# Reshaping a minibinder against a fungal NAD(P)-binding protein

The target is an NAD(P)-binding protein from leotiomyceta, or possibly one domain of it. Its site comprises a strand and neighboring helices.

Target sequence: MPIYTASKHALVGLTRSLGPQFIKENITVNCICPAFVPTNLCPPHMLAKFPKEHITPMTTVLKAFNTFLADNTMTGEIVEVSLGHLFFRQVPEYPNESQRWIGEEAKEFWAQAYEEAPPAKNGV

Starting 66-residue binder: QNIEVVGMRILDNGRILELETRDSKGILRKSIIIDEDADGAMVVPILDDDDDDKKKRIIIVPFPNQ

A model of the two together, with the target as the first chain:
């Protein structure tokens, strides 16, 4: 599952970064990560073998959708949907304030710096 | 008063998502979303019908590929 795992991490990162960018344009961006959800195309023999204690009902996925649709302020959020529950996942803690500032606040600095600075020379 | 998802079907091994929504006026609508690139991510745009101040809700749903 390495390709799926890498793609999921990329979509989580994309959601978290894009979500705050568009709120002023009345656009929210959120992500629902479902666990195992039986679909209409799940073969019956595979469903019968799957451990029932690990099955997530479709109704929990609907609950996640409607949580986001009911709150226009929710954007950039990641929810994992497992069993009957929603788990909102936060970024790991940054190791220090410098890394937090780089990750969360530096975009304003870079946006202004690019407007005011001459073109970069020799990659500096 | 918000748009609500009232039904969902996942088809074609996760490539197709059928949504049924009810808007603020109670009108039911069925929508089809297709993962055309087959990359295991459904990008689900839902238009909020709140007056003239249209709001767009983008919900990304990564599904495992085979």
């Amino acid at each position: 599952m390495p390709i799926y795992t890498a793609s999921k991490h990329a979509l989580v990162g994309l959601t978290r970064s894009l979500g705050p960018q568009f709120i002023k344009e009345n656009i929210t961006v959120n992500c629902i990560c479902p666990a195992f959800v039986p679909t209409n195309l799940c073969p019956p023999h595979m469903l019968a073998k799957f451990p029932k204690e690990h099955i997530t009902p479709m109704t929990t996925v609907l609950k996640a959708f409607n949580t986001f649709l009911a709150d226009n302020t929710m954007t950039g959020e990641i929810v994992e949907v497992s069993l009957g529950h929603l788990f909102f996942r936060q970024v790991p803690e940054y190791p220090n304030e410098s890394q937090r500032w780089i990750g969360e606040e530096a975009k304003e600095f870079w946006a202004q710096a690019y407007e005011e600075a001459p073109p970069a020379k020799n990659g500096v | 008063q918000n748009i609500e998802v009232v039904g969902m079907r996942i088809l074609d091994n996760g490539r197709i998502l059928e949504l049924e929504t009810r808007d603020s006026k109670g009108i039911l609508r069925k929508s089809i979303i297709i993962d055309e690139d087959a990359d295991g991510a459904m990008v689900v745009p839902i238009l909020d019908d709140d007056d003239d101040d249209k709001k767009k809700r983008i919900i990304i749903v990564p599904f495992p590929n085979q």

Initially, binder Lys56, Ile58 and Ile60 form backbone hydrogen bonds along target Asn26 to Ile32, while nonpolar binder side chains gather around target Phe65. All structures and binding outcomes here are computed, not measured. Each candidate carries swaps in the best binder so far, called the baseline.

## Serine in place of Gln1, leucine in place of Lys56 and Val61

Gln1 has no steady contact, Lys56 pairs with target Asn26 and Thr28, and Val61 touches target Pro34 and Phe65. The candidate outperforms the start in silico and becomes the baseline. Leu56 adds target Ile27 and Leu61 adds target Ile32, suggesting better nonpolar coverage.

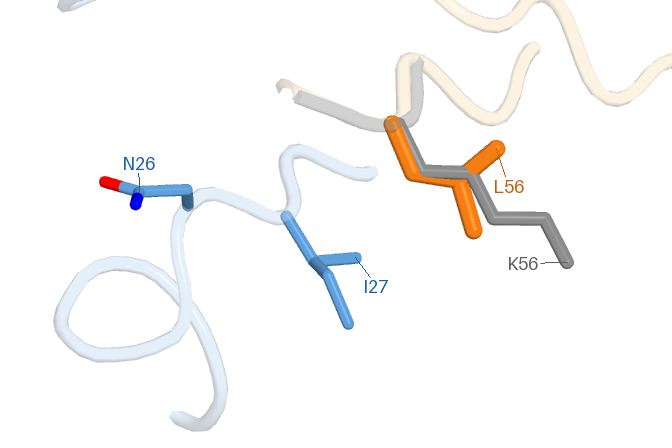
Leucine (orange) in place of Lys56 (gray), with target Asn26 and Ile27 (blue). These views use one predicted model apiece and draw its polar contacts as dashes; the description keeps to bonds found in a majority of the models.

## Isoleucine in place of Lys54, arginine in place of Lys55, proline in place of Ile60

Both lysines lie near target Asn26, while Ile60 pairs with target Asn30 and Ile32. Predicted binding is much weaker. The pose shifts and Pro60 has no steady contact, perhaps because proline lacks the amide hydrogen used in pairing.

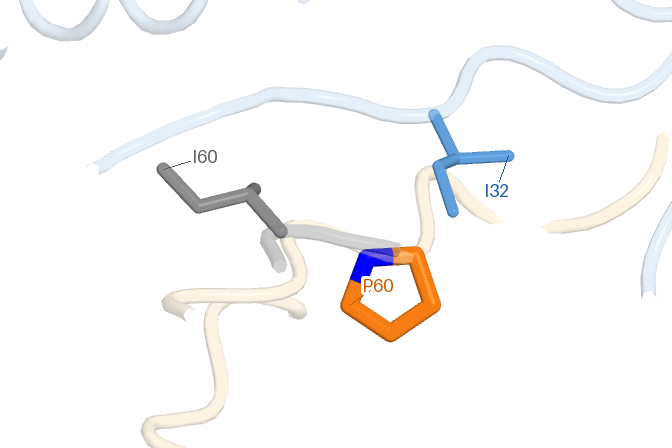
Proline in place of Ile60, overlaid in the new pose near target Ile32.

## Arginine in place of Lys55, phenylalanine in place of Arg57, proline in place of Ile58

Lys55 touches target Asn26 and Asn72, Arg57 hydrogen-bonds to target Phe68, Leu69 and Asn72, and Ile58 pairs with target Thr28 and Asn30. The calculation favors these swaps, and all are kept.

The pairing slides by two residues, so Lys54 and Leu56 inherit the backbone partners of binder positions 56 and 58. Phe57 nestles among target Asn30, Ile32, Phe65, Phe68 and Leu69, while Pro58 meets target Leu11, Val29 and Cys31. Both rings plausibly suit these largely nonpolar surfaces, though neither swap is isolated.

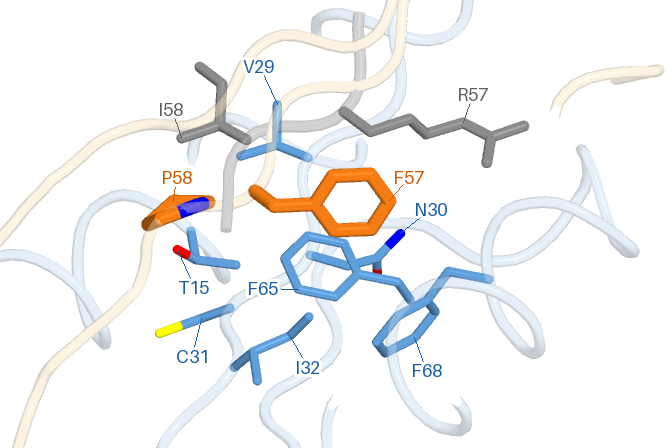
Phenylalanine in place of Arg57 and proline in place of Ile58, overlaid in the new pose near target Val29, Ile32, Phe65 and Phe68.

## Leucine in place of Ile10, proline in place of Asp52, arginine in place of Ile59

Ile10 contacts target Thr39 and Met58, Asp52 grazes target Asn26, and Ile59 covers target Ile32, Pro34 and Phe65. This is a far poorer predicted binder. Arg59 lies against target Leu11 in a shifted pose, possibly because its charge suits the former patch badly.

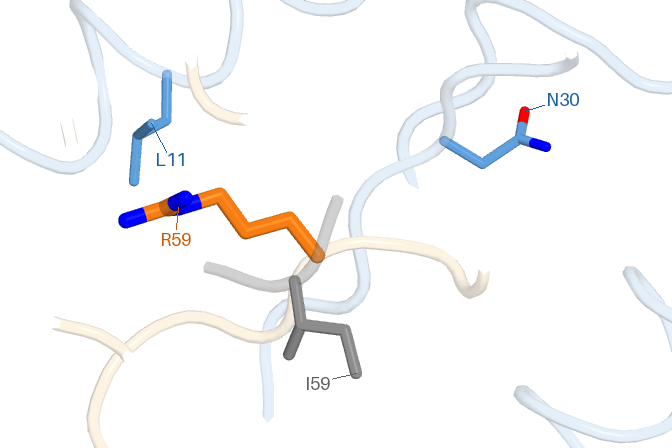
Arginine in place of Ile59, overlaid in the new pose near target Leu11 and Asn30.

## Leucine in place of Met8, proline in place of Ile60, aspartate in place of Pro62

Met8 rests on target Met58, Val61 and Phe65, Ile60 pairs with target Ile32, and Pro62 meets target Pro34 and Ala35. The calculation strongly disfavors the candidate. No reliable pose emerges, and proline at 60 may again interrupt pairing.

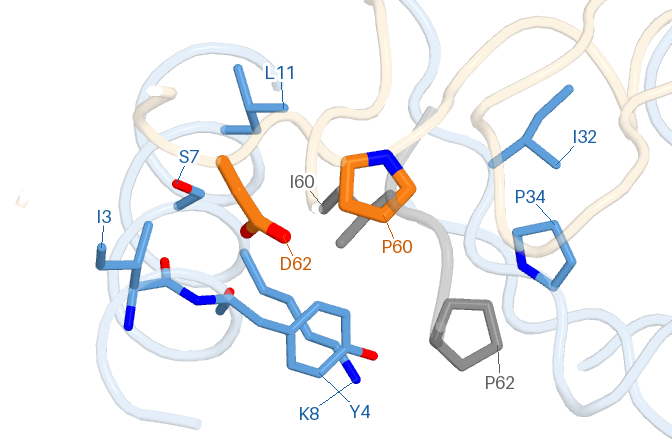
Proline in place of Ile60 and aspartate in place of Pro62, laid onto the baseline pose near target Leu11, Ile32 and Pro34.

## Isoleucine in place of Leu19, aspartate in place of Leu56, alanine in place of Phe63

Leu19 touches target Phe65, Leu56 target Ile27 and Val29, and Phe63 target Phe36. The swaps are predicted to diminish binding sharply. The binder docks differently, with Asp56 and Ala63 disengaged, plausibly through lost nonpolar packing.

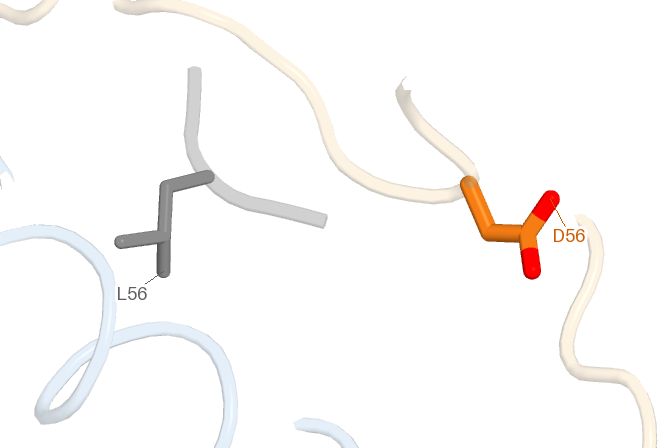
Aspartate in place of Leu56, overlaid in the new pose with no target residue nearby.

## Threonine in place of Val6, glutamate in place of Asp12, alanine in place of Asp39, methionine in place of Ala41

Val6 and Asp12 only brush the target, while Asp39 hydrogen-bonds to target Ser7 and Ala41 touches target Leu11. The candidate underperforms badly in silico. Without a dependable pose, the cause remains unclear.

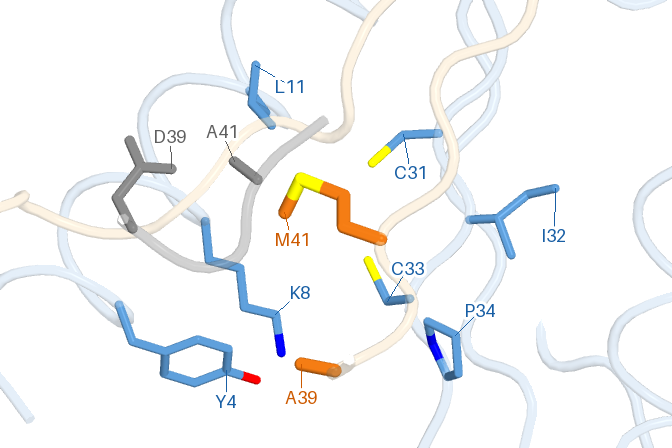
Methionine in place of Ala41 and alanine in place of Asp39, laid onto the baseline pose near target Tyr4, Lys8 and Leu11.

## Glycine in place of Leu19, isoleucine in place of Ala41, glutamate in place of Pro58, phenylalanine in place of Leu61

Leu19 contacts target Phe65, Ala41 and Pro58 share target Leu11, and Leu61 skims target Tyr4 and Pro34. Predicted binding is far weaker. Glu58 pairs with the strand but loses target Leu11 and Val29, while Gly19 and Ile41 disengage. Pairing apparently cannot compensate for lost packing.

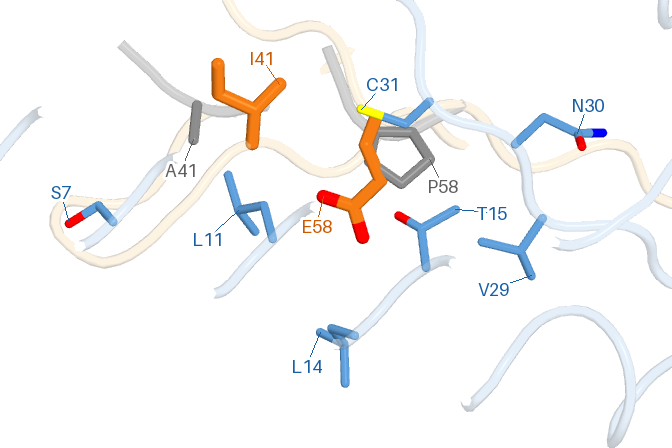
Glutamate in place of Pro58 and isoleucine in place of Ala41, near target Leu11, Val29 and Cys31.

## Alanine in place of Ile10, valine in place of Phe57, methionine in place of Phe63

Ile10 reaches target Thr39 and Met58, Phe57 bridges the target's strand and helix, and Phe63 meets target Phe36. The result is heavily disfavored by the calculation. Val57 loses target Asn30, Phe68 and Leu69, Ala10 loses target Met58, and Met63 disengages. The smaller side chains probably underfill the interface.

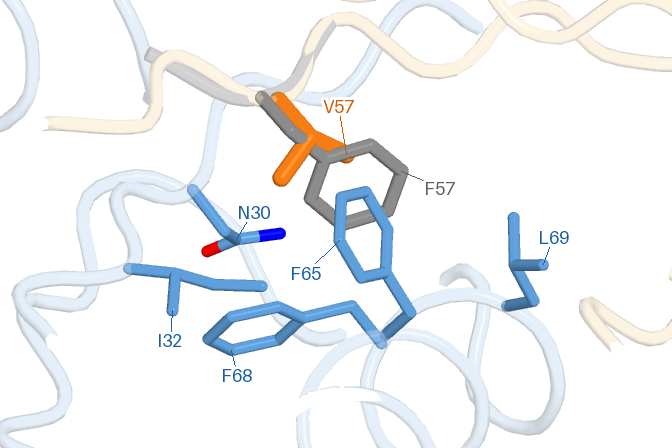
Valine in place of Phe57, among target Asn30, Ile32, Phe65, Phe68 and Leu69.

## Tryptophan in place of Asp12, methionine in place of Leu56, tyrosine in place of Leu61

Asp12 and Leu61 make marginal contact, whereas Leu56 lies against target Ile27 and Val29. A much poorer predicted binder results. It cannot be placed confidently, so contacts offer no explanation.

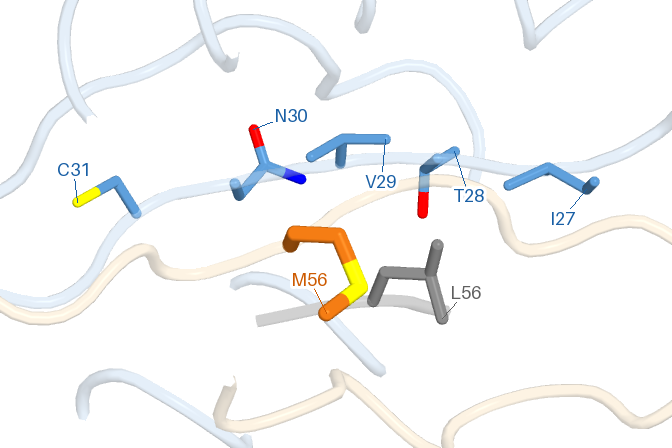
Methionine in place of Leu56, laid onto the baseline pose near target Ile27 and Val29.

## Glutamate in place of Asn13, proline in place of Asp39, valine in place of Leu61

Asn13 touches target Leu41, Asp39 hydrogen-bonds to target Ser7, and Leu61 grazes target Tyr4 and Pro34. In silico, the candidate underperforms by a wide margin. Glu13 and Val61 make only glancing contact and the Ser7 bond disappears, modest changes that hardly explain the drop.

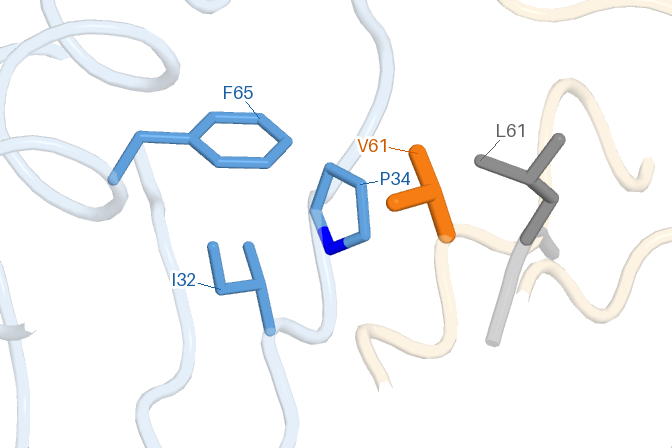
Valine in place of Leu61, overlaid in the new pose near target Ile32, Pro34 and Phe65.

## Phenylalanine in place of Val5, tyrosine in place of Ile46, arginine in place of Lys54, glutamate in place of Ile60

Val5 and Ile46 contact target Phe65, Lys54 pairs with the target strand, and Ile60 covers target Leu11, Cys31 and Cys33. The swaps are predicted to diminish binding greatly. In a different pose, Phe5 brushes target Leu69 and the other three disengage. Added bulk and a buried charge could both contribute.

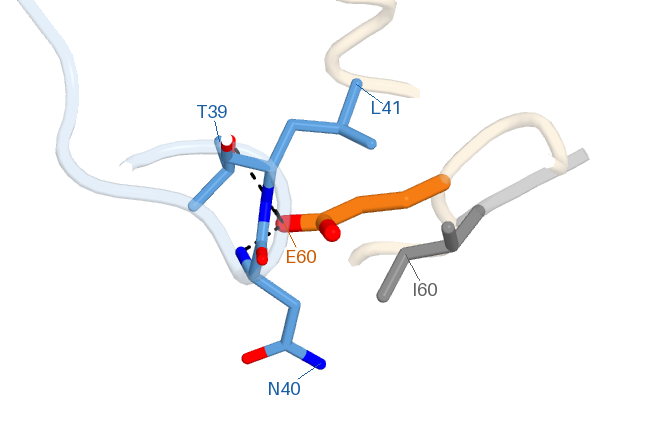
Glutamate in place of Ile60, overlaid in the new pose with target Thr39, Asn40 and Leu41.

## Leucine in place of Glu4, methionine in place of Asp53, isoleucine in place of Lys54, aspartate in place of Pro62

Glu4 and Asp53 scarcely reach the target, Lys54 pairs with target Asn26 and Thr28 beside Ile27, and Pro62 touches target Pro34 and Ala35. Together the swaps are predicted to boost binding, and they enter the baseline. Leu4 meets target Asn66, Met53 meets target Asn72, and Ile54 retains lysine's contacts. Extra peripheral packing may outweigh the looser contact of Asp62.

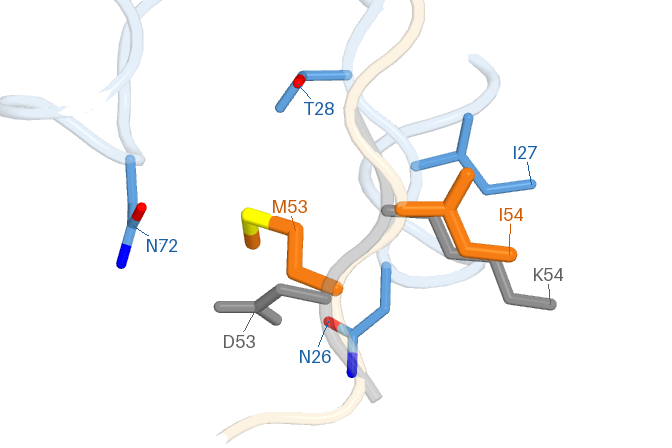
Isoleucine in place of Lys54 and methionine in place of Asp53, near target Asn26, Ile27, Thr28 and Asn72.

## Asparagine in place of Ile10, tyrosine in place of Ile60, aspartate in place of Leu61

Ile10 contacts target Thr39 and Met58, Ile60 target Lys8, Leu11, Cys31 and Cys33, and Leu61 target Lys8 and Pro34. Predicted binding is markedly weaker. Tyr60 trades the cysteines for target Tyr4 and Ser7, Asp61 hydrogen-bonds to that Tyr4, and Asn10 moves to target Leu41. The new polar contacts seem poor substitutes for nonpolar fit.

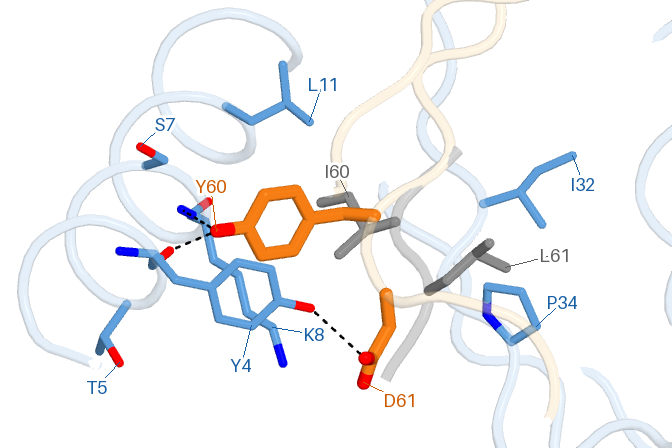
Tyrosine in place of Ile60 and aspartate in place of Leu61, near target Tyr4, Lys8 and Leu11.

## Tyrosine in place of Gly40, histidine in place of Arg55, aspartate in place of Leu56, valine in place of Phe57

Gly40 skims target Lys8, Arg55 hydrogen-bonds to target Asn72, and Leu56 and Phe57 flank the target strand. The calculation strongly disfavors this combination. No trustworthy pose results, but Asp56 and Val57 each appear in earlier disfavored candidates, hinting at lost packing.

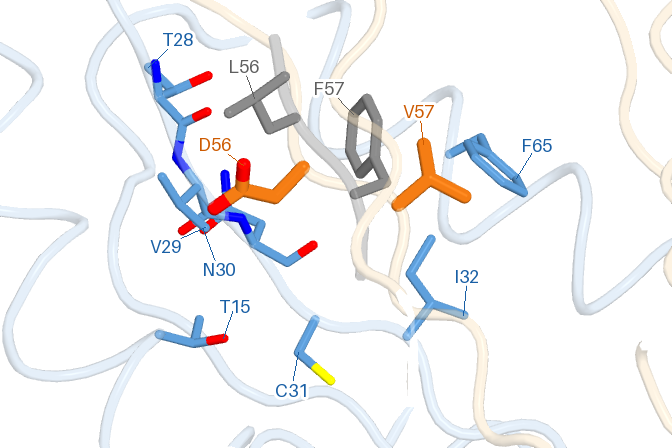
Valine in place of Phe57 and aspartate in place of Leu56, laid onto the baseline pose near target Val29, Ile32 and Phe65.

## Phenylalanine in place of Leu19, glutamate in place of Asp52, tryptophan in place of Ile59, isoleucine in place of Phe63

Leu19 and Ile59 share target Phe65, Asp52 hydrogen-bonds to target Asn26, and Phe63 touches target Phe36. Predicted binding is essentially unchanged, and the baseline stays. Trp59 keeps isoleucine's partners and adds target Val61, perhaps offsetting reduced contact at the other three positions.

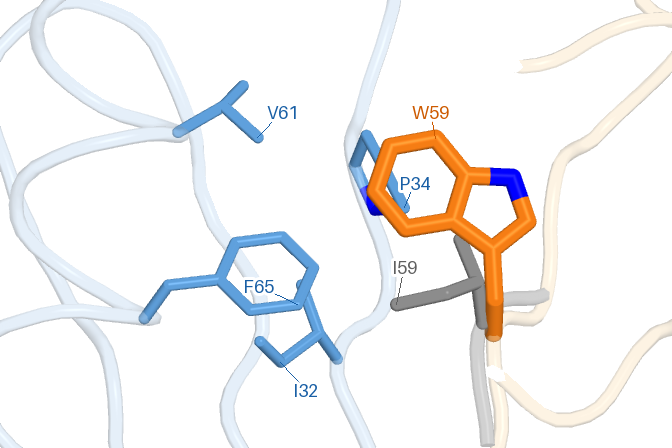
Tryptophan in place of Ile59, among target Ile32, Pro34, Val61 and Phe65.

## What the predictions favor

The best design carries Ser1, Leu4, Met53, Ile54, Arg55, Leu56, Phe57, Pro58, Leu61 and Asp62. It far outperforms the start in silico, with a confidently modelled interface.

Final sequence: SNILVVGMRILDNGRILELETRDSKGILRKSIIIDEDADGAMVVPILDDDDDMIRLFPIILDFPNQ

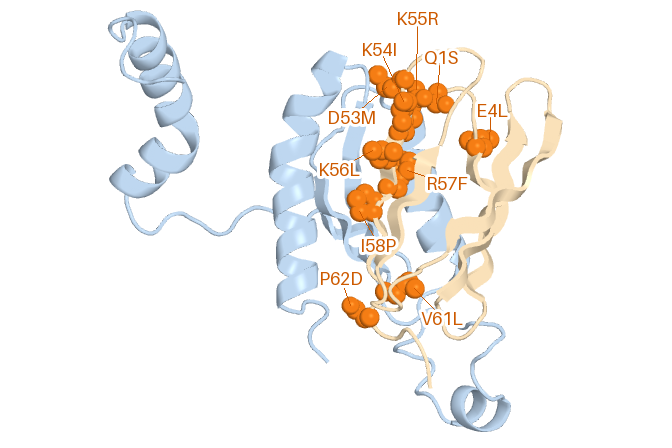
The final complex, with the target pale blue, the binder pale orange and changed side chains as orange spheres.

Because swaps come in groups, individual preferences are inferred. The predictions favor a binder strand spanning positions 54 to 60, paired with target Asn26 to Ile32 and nonpolar on both faces. On one face, aliphatic Ile54, Leu56, Pro58 and Ile60 cover target Ile27, Val29, Leu11 and Cys31. On the other, an aromatic ring at 57 and isoleucine or tryptophan at 59 meet target Ile32 and Phe65. Nonpolar binder Val5, Met8, Ile10, Leu19 and Ile46 extend that coverage along the helix.

The predictions disfavor candidates that put charge at 56, 58, 59 or 60, shrink Phe57, or place proline or tyrosine at 60. They accommodate charge at binder Arg55 and Asp62, on the margins of the nonpolar interface.